A minibinder against TIM50, mutation by mutation

The starting design was a 67-residue minibinder that laid a strand and a helix against TIM50, a subunit of the mitochondrial inner membrane import translocase, from Vitrella brassicaformis.

Target sequence: MEAGDRYSVSVRPGAEAILRWCTENGFETALYTAGVEGYAERVMRKLDPHRRYLPRRLYRDSCRRVVIGGGGPSEENASVFLKDLSRFRGCLKRVVLVDNSPLSFFINPDNGIPVADFLADHHNDAAKHSSYVDEFDSLRQLLLDLKPLADVRQELRERFNLMDNLVTKVVVGMSIASRL

Starting binder: MKKIVQYVYLENFDDDDLDLAKRIIKRLVSIYLSKRNLKAKYEIYYRRIRDENGKLYYQFEIIYYIL

A model of the two together, with the target as the first chain:
Amino acid sequence: MEAGDRYSVSVRPGAEAILRWCTENGFETALYTAGVEGYAERVMRKLDPHRRYLPRRLYRDSCRRVVIGGGGPSEENASVFLKDLSRFRGCLKRVVLVDNSPLSFFINPDNGIPVADFLADHHNDAAKHSSYVDEFDSLRQLLLDLKPLADVRQELRERFNLMDNLVTKVVVGMSIASRL
Amino acid sequence: MKKIVQYVYLENFDDDDLDLAKRIIKRLVSIYLSKRNLKAKYEIYYRRIRDENGKLYYQFEIIYYIL
């Protein structure tokens, strides 16, 4: 947001359908966002207004905040918000985090399922935007593959290797923030 | 040998989160050195600080000695 606090809210195509499918197929689903509650609730009024699919919701104040370097004119521009999956009860053997941001996986990289950034393709043609439907079909199949496993973390590590990818992508992002 | 000092502040951590905080900092140091292909010794210091509202945060000071 460059021109004030007001911004448009958009919902990724297929998000309601995948949440409904998860609920119907025995998955417990929750929202974990680095967004502030007010923004997140605007999105949720479109997606899940009655808390049918996302009854538990964690916002920015539930993230671990990391500030690198000295203070700047804006704390949000200097901050990285990390998601800590220990906030969900029980062990992490059967917990997955679906997220488009590499920083979301920083604390628990073996529990992550990466998805494409919804806005990352603004330079690409419209054919690449249609791939979001294919991505949700792939997500559904992956969730079905994970469902019978006692511990999802080895399978996710083998499929995505997010620890290694985190080192590459997260370091680039943090290099921009570090002036030392 | 070069000396570089980096400060990192951790918020939304409580007293029981010190081990998590240390792991995050060590991972950041490892990523920083690896990405830059640096051979360095380093020292990590921290303190707990409460702001004017009593909210806890950690201030980590990382001192790199680049060979």
């Amino acid at each position: 947001m460059e021109a004030g606090d007001r911004y448009s809210v958009s919902v990724r195509p297929g998000a309601e359908a995948i949440l409904r499918w998860c609920t119907e197929n025995g998955f417990e689903t929750a929202l974990y966002t680095a967004g502030v509650e007010g923004y997140a609730e605007r999105v949720m009024r479109k997606l899940d207004p009655h808390r049918r699919y996302l009854p538990r919701r964690l916002y920015r104040d539930s993230c671990r905040r990391v500030v690198i370097g000295g203070g700047g004119p804006s704390e949000e521009n200097a901050s990285v918000f990390l998601k800590d999956l220990s906030r969900f009860r029980g062990c992490l053997k059967r917990v997955v985090l679906v997220d488009n941001s590499p920083l979301s996986f920083f604390i628990n990289p073996d529990n992550g399922i990466p998805v494409a950034d919804f806005l990352a393709d603004h330079h690409n043609d419209a054919a690449k935007h249609s791939s979001y439907v294919d991505e949700f079909d792939s997500l559904r199949q992956l969730l079905l593959d994970l469902k019978p496993l006692a511990d999802v973390r080895q399978e996710l590590r083998e499929r995505f290797n997010l620890m290694d990818n985190l080192v590459t992508k997260v370091v680039v992002g943090m290099s921009i923030a570090s002036r030392l | 040998m070069k000396k570089i000092v980096q400060y990192v502040y951790l918020e939304n951590f409580d007293d029981d989160d010190l081990d998590l905080a240390k792991r995050i900092i060590k991972r950041l140091v490892s990523i920083y050195l690896s990405k830059r292909n640096l051979k360095a010794k380093y020292e990590i210091y921290y303190r707990r600080i409460r702001d004017e509202n009593g909210k806890l945060y950690y201030q980590f000071e990382i001192i790199y000695y680049i060979l």

The binder's first strand paired with the target's backbone at Arg65, Val67 and Gly69. In the following loop, binder Asn12, Phe13 and Asp17 gathered around target Arg64, while the first helix covered a largely hydrophobic surface including target Phe106, Ile107, Met163 and Val167. All structures and outcomes here were computed, and none was confirmed by experiment. Each variant was built from, and compared with, the best design so far, called the incumbent.

The first variant combined Q6N in the binder's strand with R36Q in its helix. Gln6 had only grazed target Ile68 and Ser178, and Arg36 target Ser175. The pair was predicted to be harmless, and the incumbent stayed. Neither new side chain held a steady contact, suggesting that little had depended on these positions in this pose.

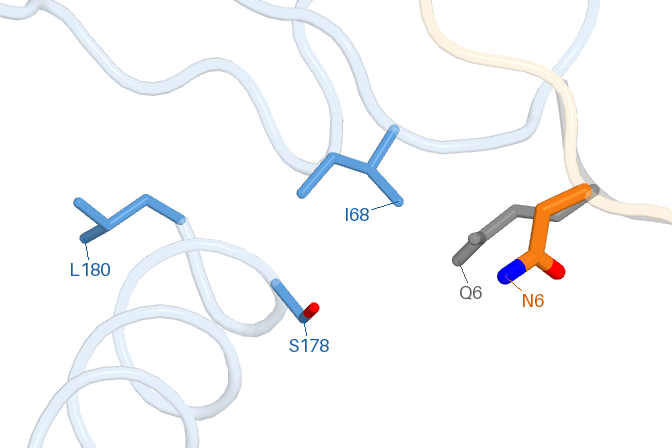
Q6N beside target Ile68, Ser178 and Leu180, with the old side chain gray, the new one orange and target residues blue. In every panel, a dashed line is a polar contact in that particular model; only those that persist from model to model count as bonds in the text.

I4W and Q6M changed strand residues Ile4, which had no steady partner, and the lightly engaged Gln6. The prediction was again harmless, with nothing carried forward. Met6 packed on target Ile68, but Trp4 found no partner and the helix lost contact with target Val171, so gain and loss may have cancelled.

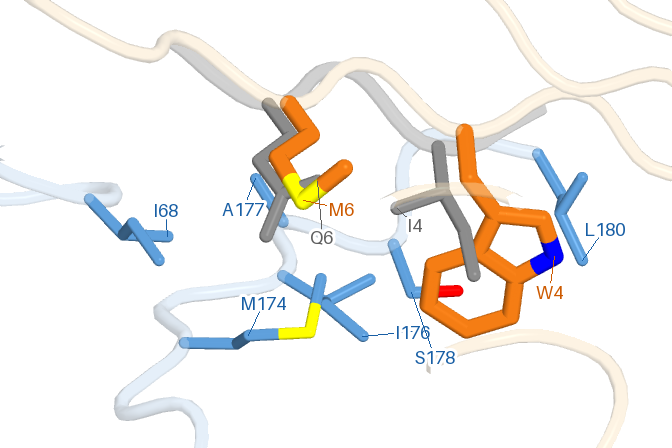
Q6M and I4W with target Ile68, Met174 and Ile176 to Ser178.

D17N and L20W altered the loop's salt bridge to target Arg64 and a helix leucine packed on the same arginine. Predicted to be very harmful, they were discarded. No reliable binding pose emerged. Removing the negative charge, crowding the site with tryptophan, or both could have been responsible.

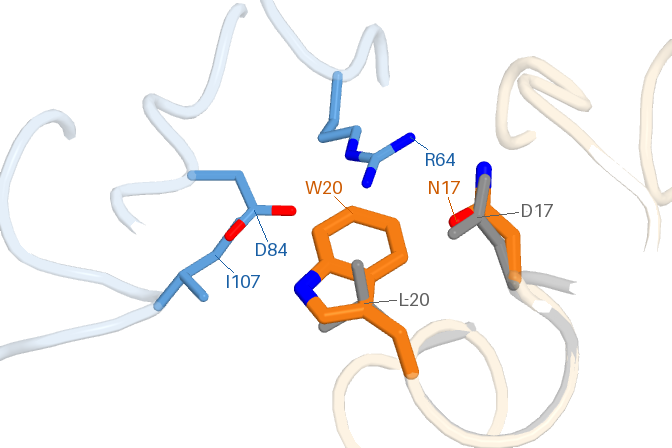
L20W and D17N, laid onto the earlier pose, near target Arg64, Asp84 and Ile107.

F13A removed the ring resting on target Arg64, while R36T replaced the arginine brushing target Ser175. This variant was predicted to be harmful and was dropped. Neither new residue made steady contact, and binder Asn12 lost its hydrogen bonds to target Cys63 and Arg64 despite new contacts elsewhere. The ring may have held the loop in place.

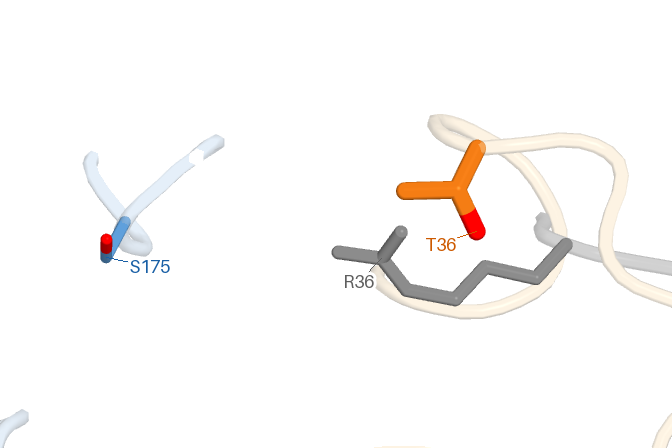
R36T beside target Ser175.

L20A and R27E both fell in the helix, where Leu20 touched target Arg64, and Arg27 packed on target Phe106 and Met163 while hydrogen-bonding to the Phe106 backbone. The predicted effect was severely harmful, so the incumbent remained. The complex could not be modelled with confidence. Alanine offers less packing surface, and glutamate cannot donate arginine's hydrogen bond, so either might have mattered.

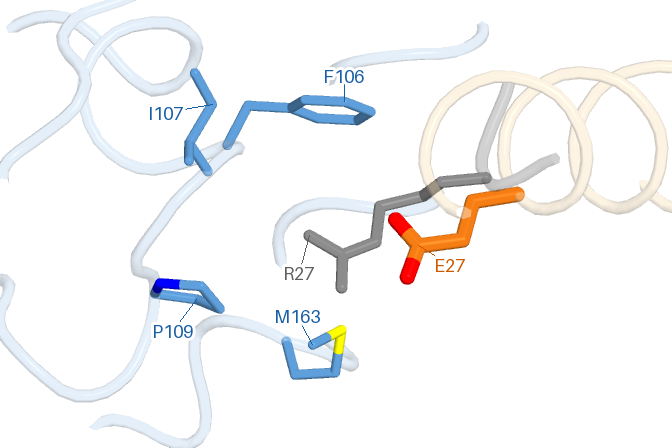
R27E among target Phe106, Ile107, Pro109 and Met163.

Y7T changed a strand residue whose backbone bonded to target Gly69, and F13E changed the ring on target Arg64. Together they were predicted to be very harmful and were rejected. There was no trustworthy pose to inspect. Threonine can make the same backbone bond, which casts some suspicion on the lost ring, although glutamate might have seemed a natural partner for arginine.

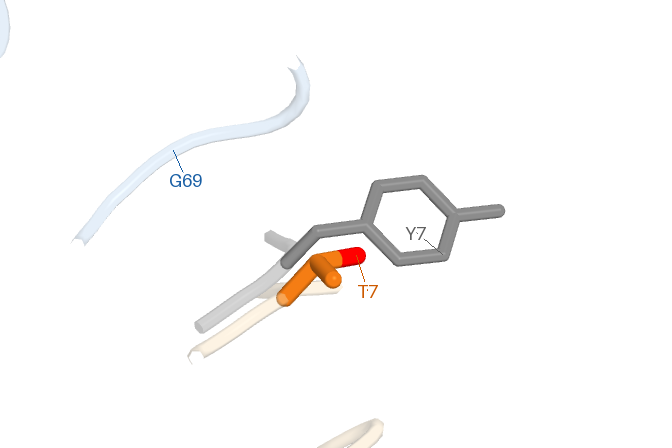
Y7T next to target Gly69.

Y32A and S34R replaced helix residues Tyr32, which scarcely reached target Ser178, and Ser34, which had no steady contact. This pair was predicted to be helpful and became the incumbent. Ala32 packed on target Ile176 and Ala177, and Arg34 on target Val167. Binder Gln6 and Leu28 also reached Ile176, and the backbone of binder Val5 bonded to target Arg179, although packing on target Val171 was lost. Removing the bulky tyrosine plausibly let the target's C-terminal tail settle closer, but the mutations were not tested separately.

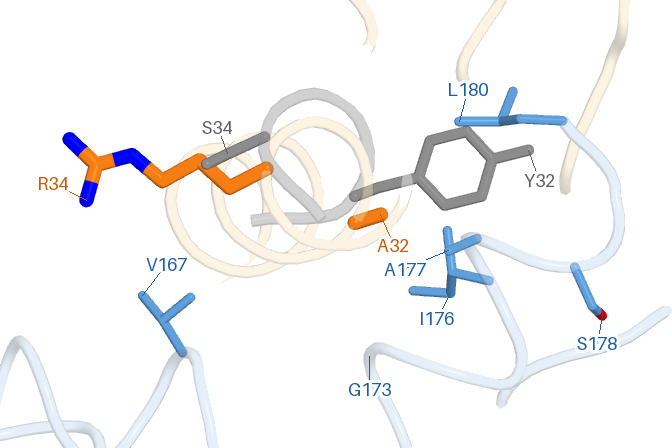
Y32A and S34R with target Val167, Ile176, Ala177 and Ser178.

Next came N12E and K35L. Loop residue Asn12 hydrogen-bonded to target Asp61, Cys63 and Arg64, while helix residue Lys35 bonded to the backbone of target Val167 and packed on target Met174. The combination, predicted to be harmful, was set aside. Leu35 packed on target Gly173 and Met174, but Glu12 hardly met Arg64. Neither side chain can donate a hydrogen bond, which probably counted against them.

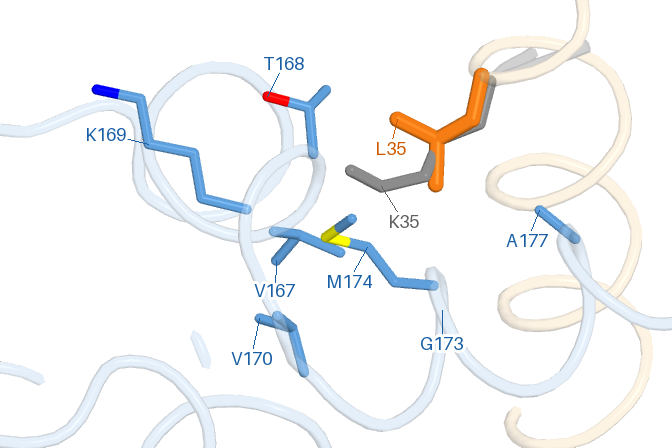
K35L near target Val167, Gly173 and Met174.

R27L and R36Y replaced helix arginines. Arg27 bonded to the backbone of target Phe106, and Arg36 now bonded to that of target Ala177 and Ser178 while packing on Ala177 and Leu180. The change was predicted to be harmful and was not kept. Leu27 still packed on target Phe106 and Met163, and Tyr36 on Ala177, but the hydrogen bonds were gone. Hydrophobic contact alone apparently fell short.

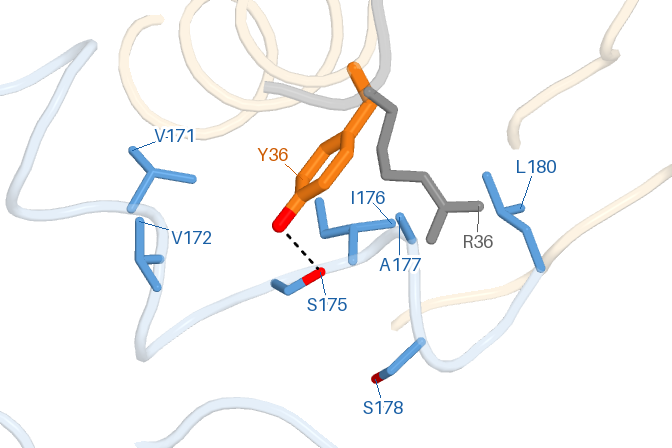
R36Y along target Ser175 to Ser178 and Leu180.

Q6A trimmed a side chain now packed on target Ile176 and Arg179, and F13L put leucine in place of the ring on target Arg64. The prediction was strongly harmful, leaving the incumbent in place. No dependable pose was found. Every replacement of Phe13 had accompanied a decline, hinting that its flat face suited the arginine, though the loss of Gln6 could also have contributed.

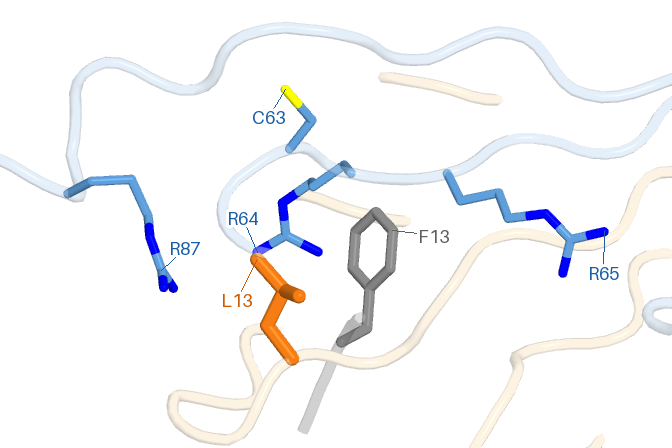
F13L with target Cys63, Arg64, Arg65 and Arg87.

Y9M changed a strand residue paired with target Val67 and packed on target Gly72 and Pro73, while I31L changed a helix residue lying on target Phe106, Leu166 and Val167. These were predicted to be harmless but were not adopted. Met9 kept the backbone pairing and Leu31 kept the same partners, so the tyrosine's packing seemed dispensable.

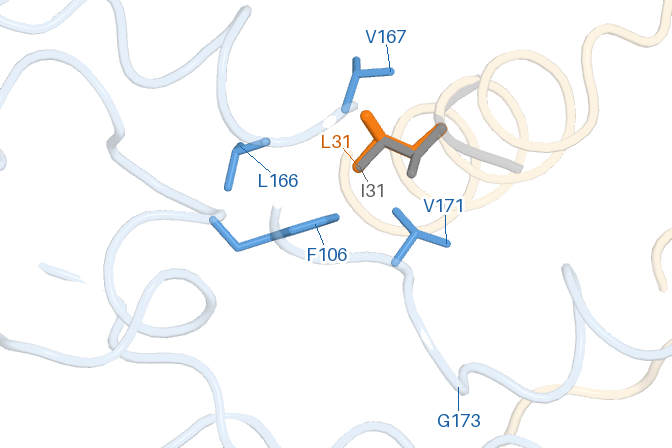
I31L against target Phe106, Leu166 and Val167.

D17W replaced the aspartate bridged to target Arg64, and I66R replaced a residue in the binder's third strand that packed on target Leu180. The variant was predicted to be very harmful and went no further. Trp17 packed on Arg64, Arg66 had no steady partner, and binder Asn12 lost its bonds to target Cys63 and Arg64. Packing seemed a poor substitute for charge pairing, though the lost Leu180 contact may share the blame.

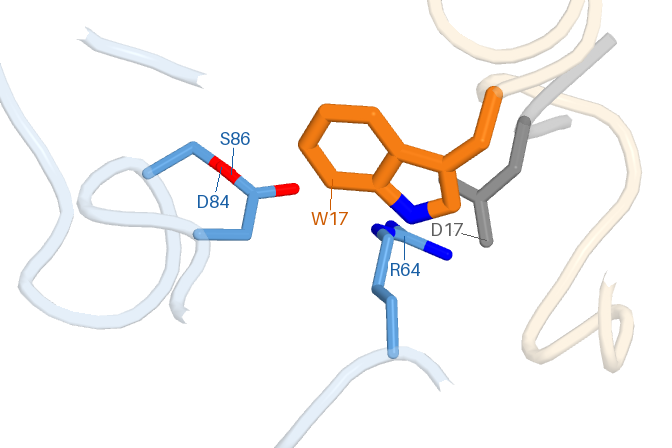
D17W near target Arg64, Asp84 and Ser86.

L20M and R23I changed the helix leucine on target Arg64 and an arginine bonded to the backbone of target Ile107. They were predicted to be harmful, and the incumbent stood. Met20 packed on target Arg64 and Asp84, whereas Ile23 made no steady contact. Losing the hydrogen bond was a plausible cost.

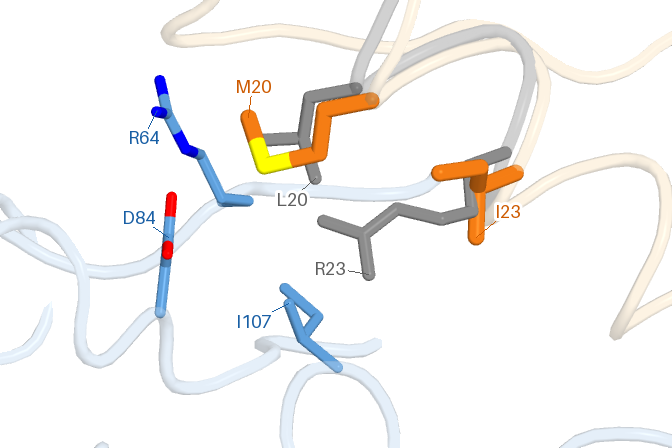
L20M and R23I with target Arg64, Asp84 and Ile107.

N12H and L20E revisited the asparagine bonded to target Asp61, Cys63 and Arg64, and the leucine packed on Arg64. This pairing was predicted to be harmful and was abandoned. His12 had no lasting contact, and Glu20 sat close to target Asp84. Lost hydrogen bonds and repulsion between like charges were both likely penalties.

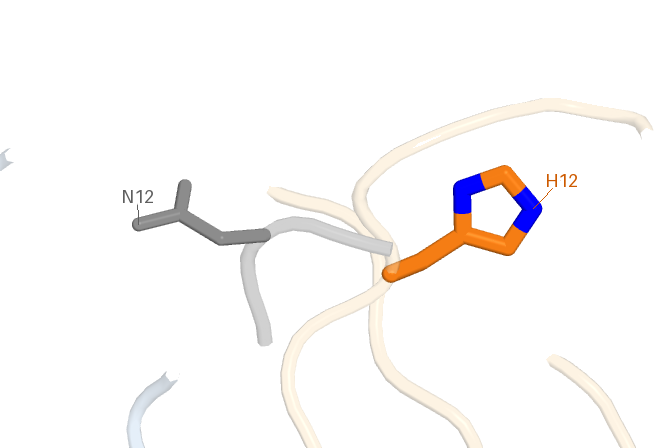
N12H, with the old binder laid onto the new pose and no target residue close enough to draw.

E11F replaced a strand glutamate that paired with, packed on and formed a salt bridge to target Arg65. Alongside it, L28I changed a helix residue touching target Phe106, Val172 and Ile176. The result was predicted to be helpful, making this the new incumbent. Phe11 kept the backbone bond and spread across target Arg65, Val67 and Pro73, while Ile28 packed on target Met174 and Ile176. Binder Arg27 also gained a bond to the backbone of target Ile107. Broader packing may have outweighed the salt bridge, though neither mutation could be credited alone.

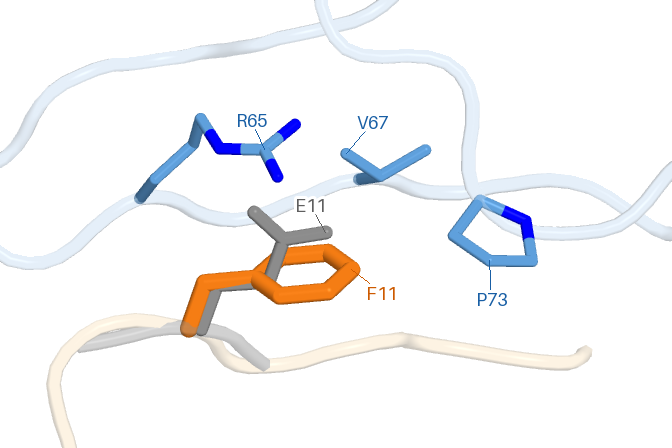
E11F over target Arg65, Val67 and Pro73.

D17E and R36K changed the salt bridge partner of target Arg64 and the arginine that packed on and bonded to target Ala177 and Leu180. Predicted to be harmless, they left the incumbent unchanged. Glu17 preserved the salt bridge, and Lys36 preserved the packing without the hydrogen bonds. Charge appeared to matter more than exact length at position 17.

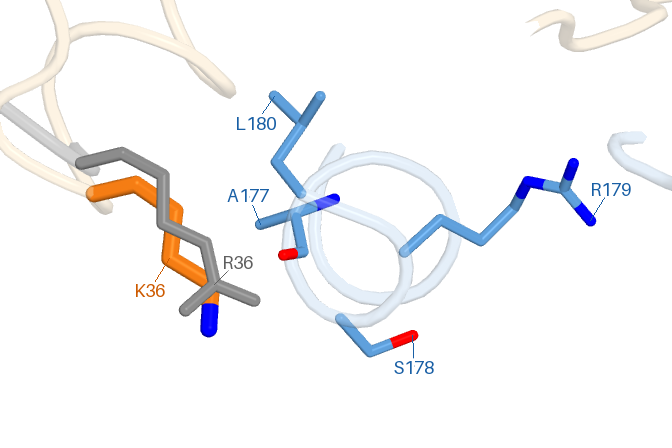
R36K beside target Ala177 to Leu180.

N12E returned to the loop's hydrogen-bonding asparagine, now with I28W at the residue packed on target Met174 and Ile176. The predicted outcome was very harmful, and both were discarded. Glu12 again barely reached target Arg64. Trp28 added target Ile68 to its partners, but binder Gln6, Ala32 and Arg36 lost packing, suggesting that the large ring disturbed its neighbours.

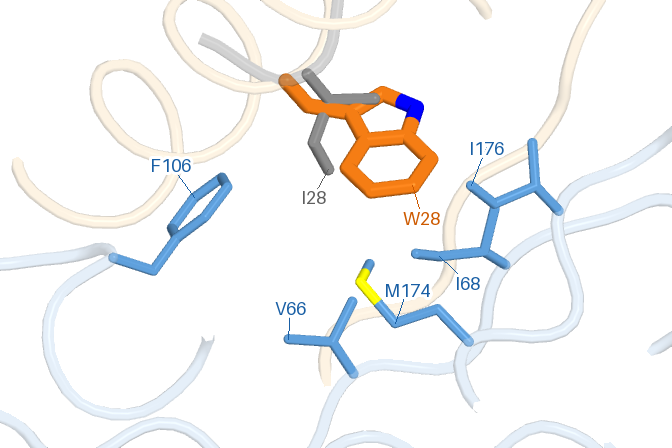
I28W among target Ile68, Phe106, Met174 and Ile176.

I31F enlarged the helix residue on target Phe106 and Val167, and R36K again replaced the arginine at target Ala177 and Leu180. The variant was predicted to be helpful and took over as incumbent. Phe31 extended its packing to target Met163 and Val170, while Lys36 packed on Ala177 and Leu180 and bonded to the Leu180 backbone. Since R36K had appeared in a harmless pair, fuller coverage of the hydrophobic patch by Phe31 was the likelier explanation, though unproven.

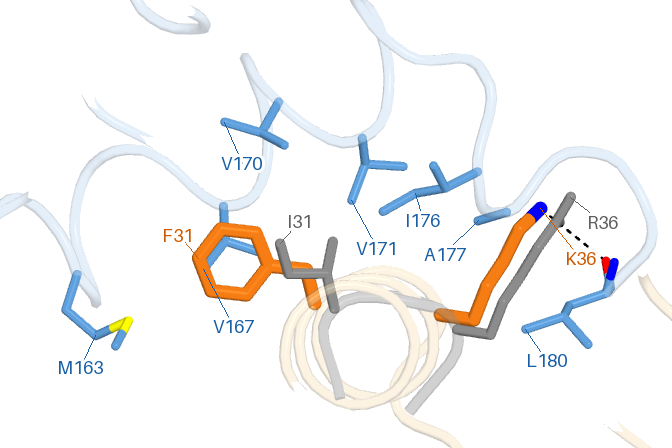
I31F and R36K with target Met163, Val167, Val170, Ala177 and Leu180.

That variant was the best overall. Carrying E11F, L28I, I31F, Y32A, S34R and R36K, it had a confidently modelled interface and was predicted to be far better than the start. In it, binder Arg34 also formed a salt bridge with target Asp164.

Final binder: MKKIVQYVYLFNFDDDDLDLAKRIIKRIVSFALRKKNLKAKYEIYYRRIRDENGKLYYQFEIIYYIL

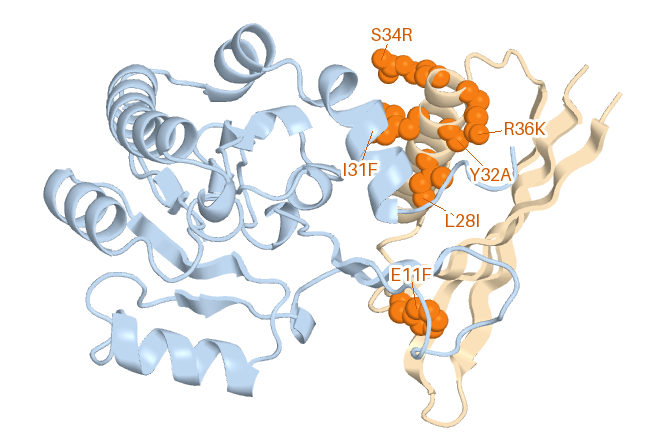
The final complex, with the target pale blue, the binder pale orange and side chains that differ from the start as orange spheres.

Although mutations always came in pairs, the predictions favor a consistent arrangement. A binder strand should pair with target Arg65, Val67 and Gly69, with an aromatic residue at binder position 11. Around target Arg64, they favor Asn12, Phe13 and an acidic residue at 17. Along the binder's helix, they favor Arg27 bonded to the backbone of target Phe106 and Ile107, a medium hydrophobic residue at 28, phenylalanine at 31, alanine at 32 to admit the target's tail, and long basic side chains at 34 to 36. They disfavor replacing Leu20, especially with an acid near target Asp84, putting tryptophan at 28, and giving up the loop's hydrogen bonds, ring or negative charge beside target Arg64.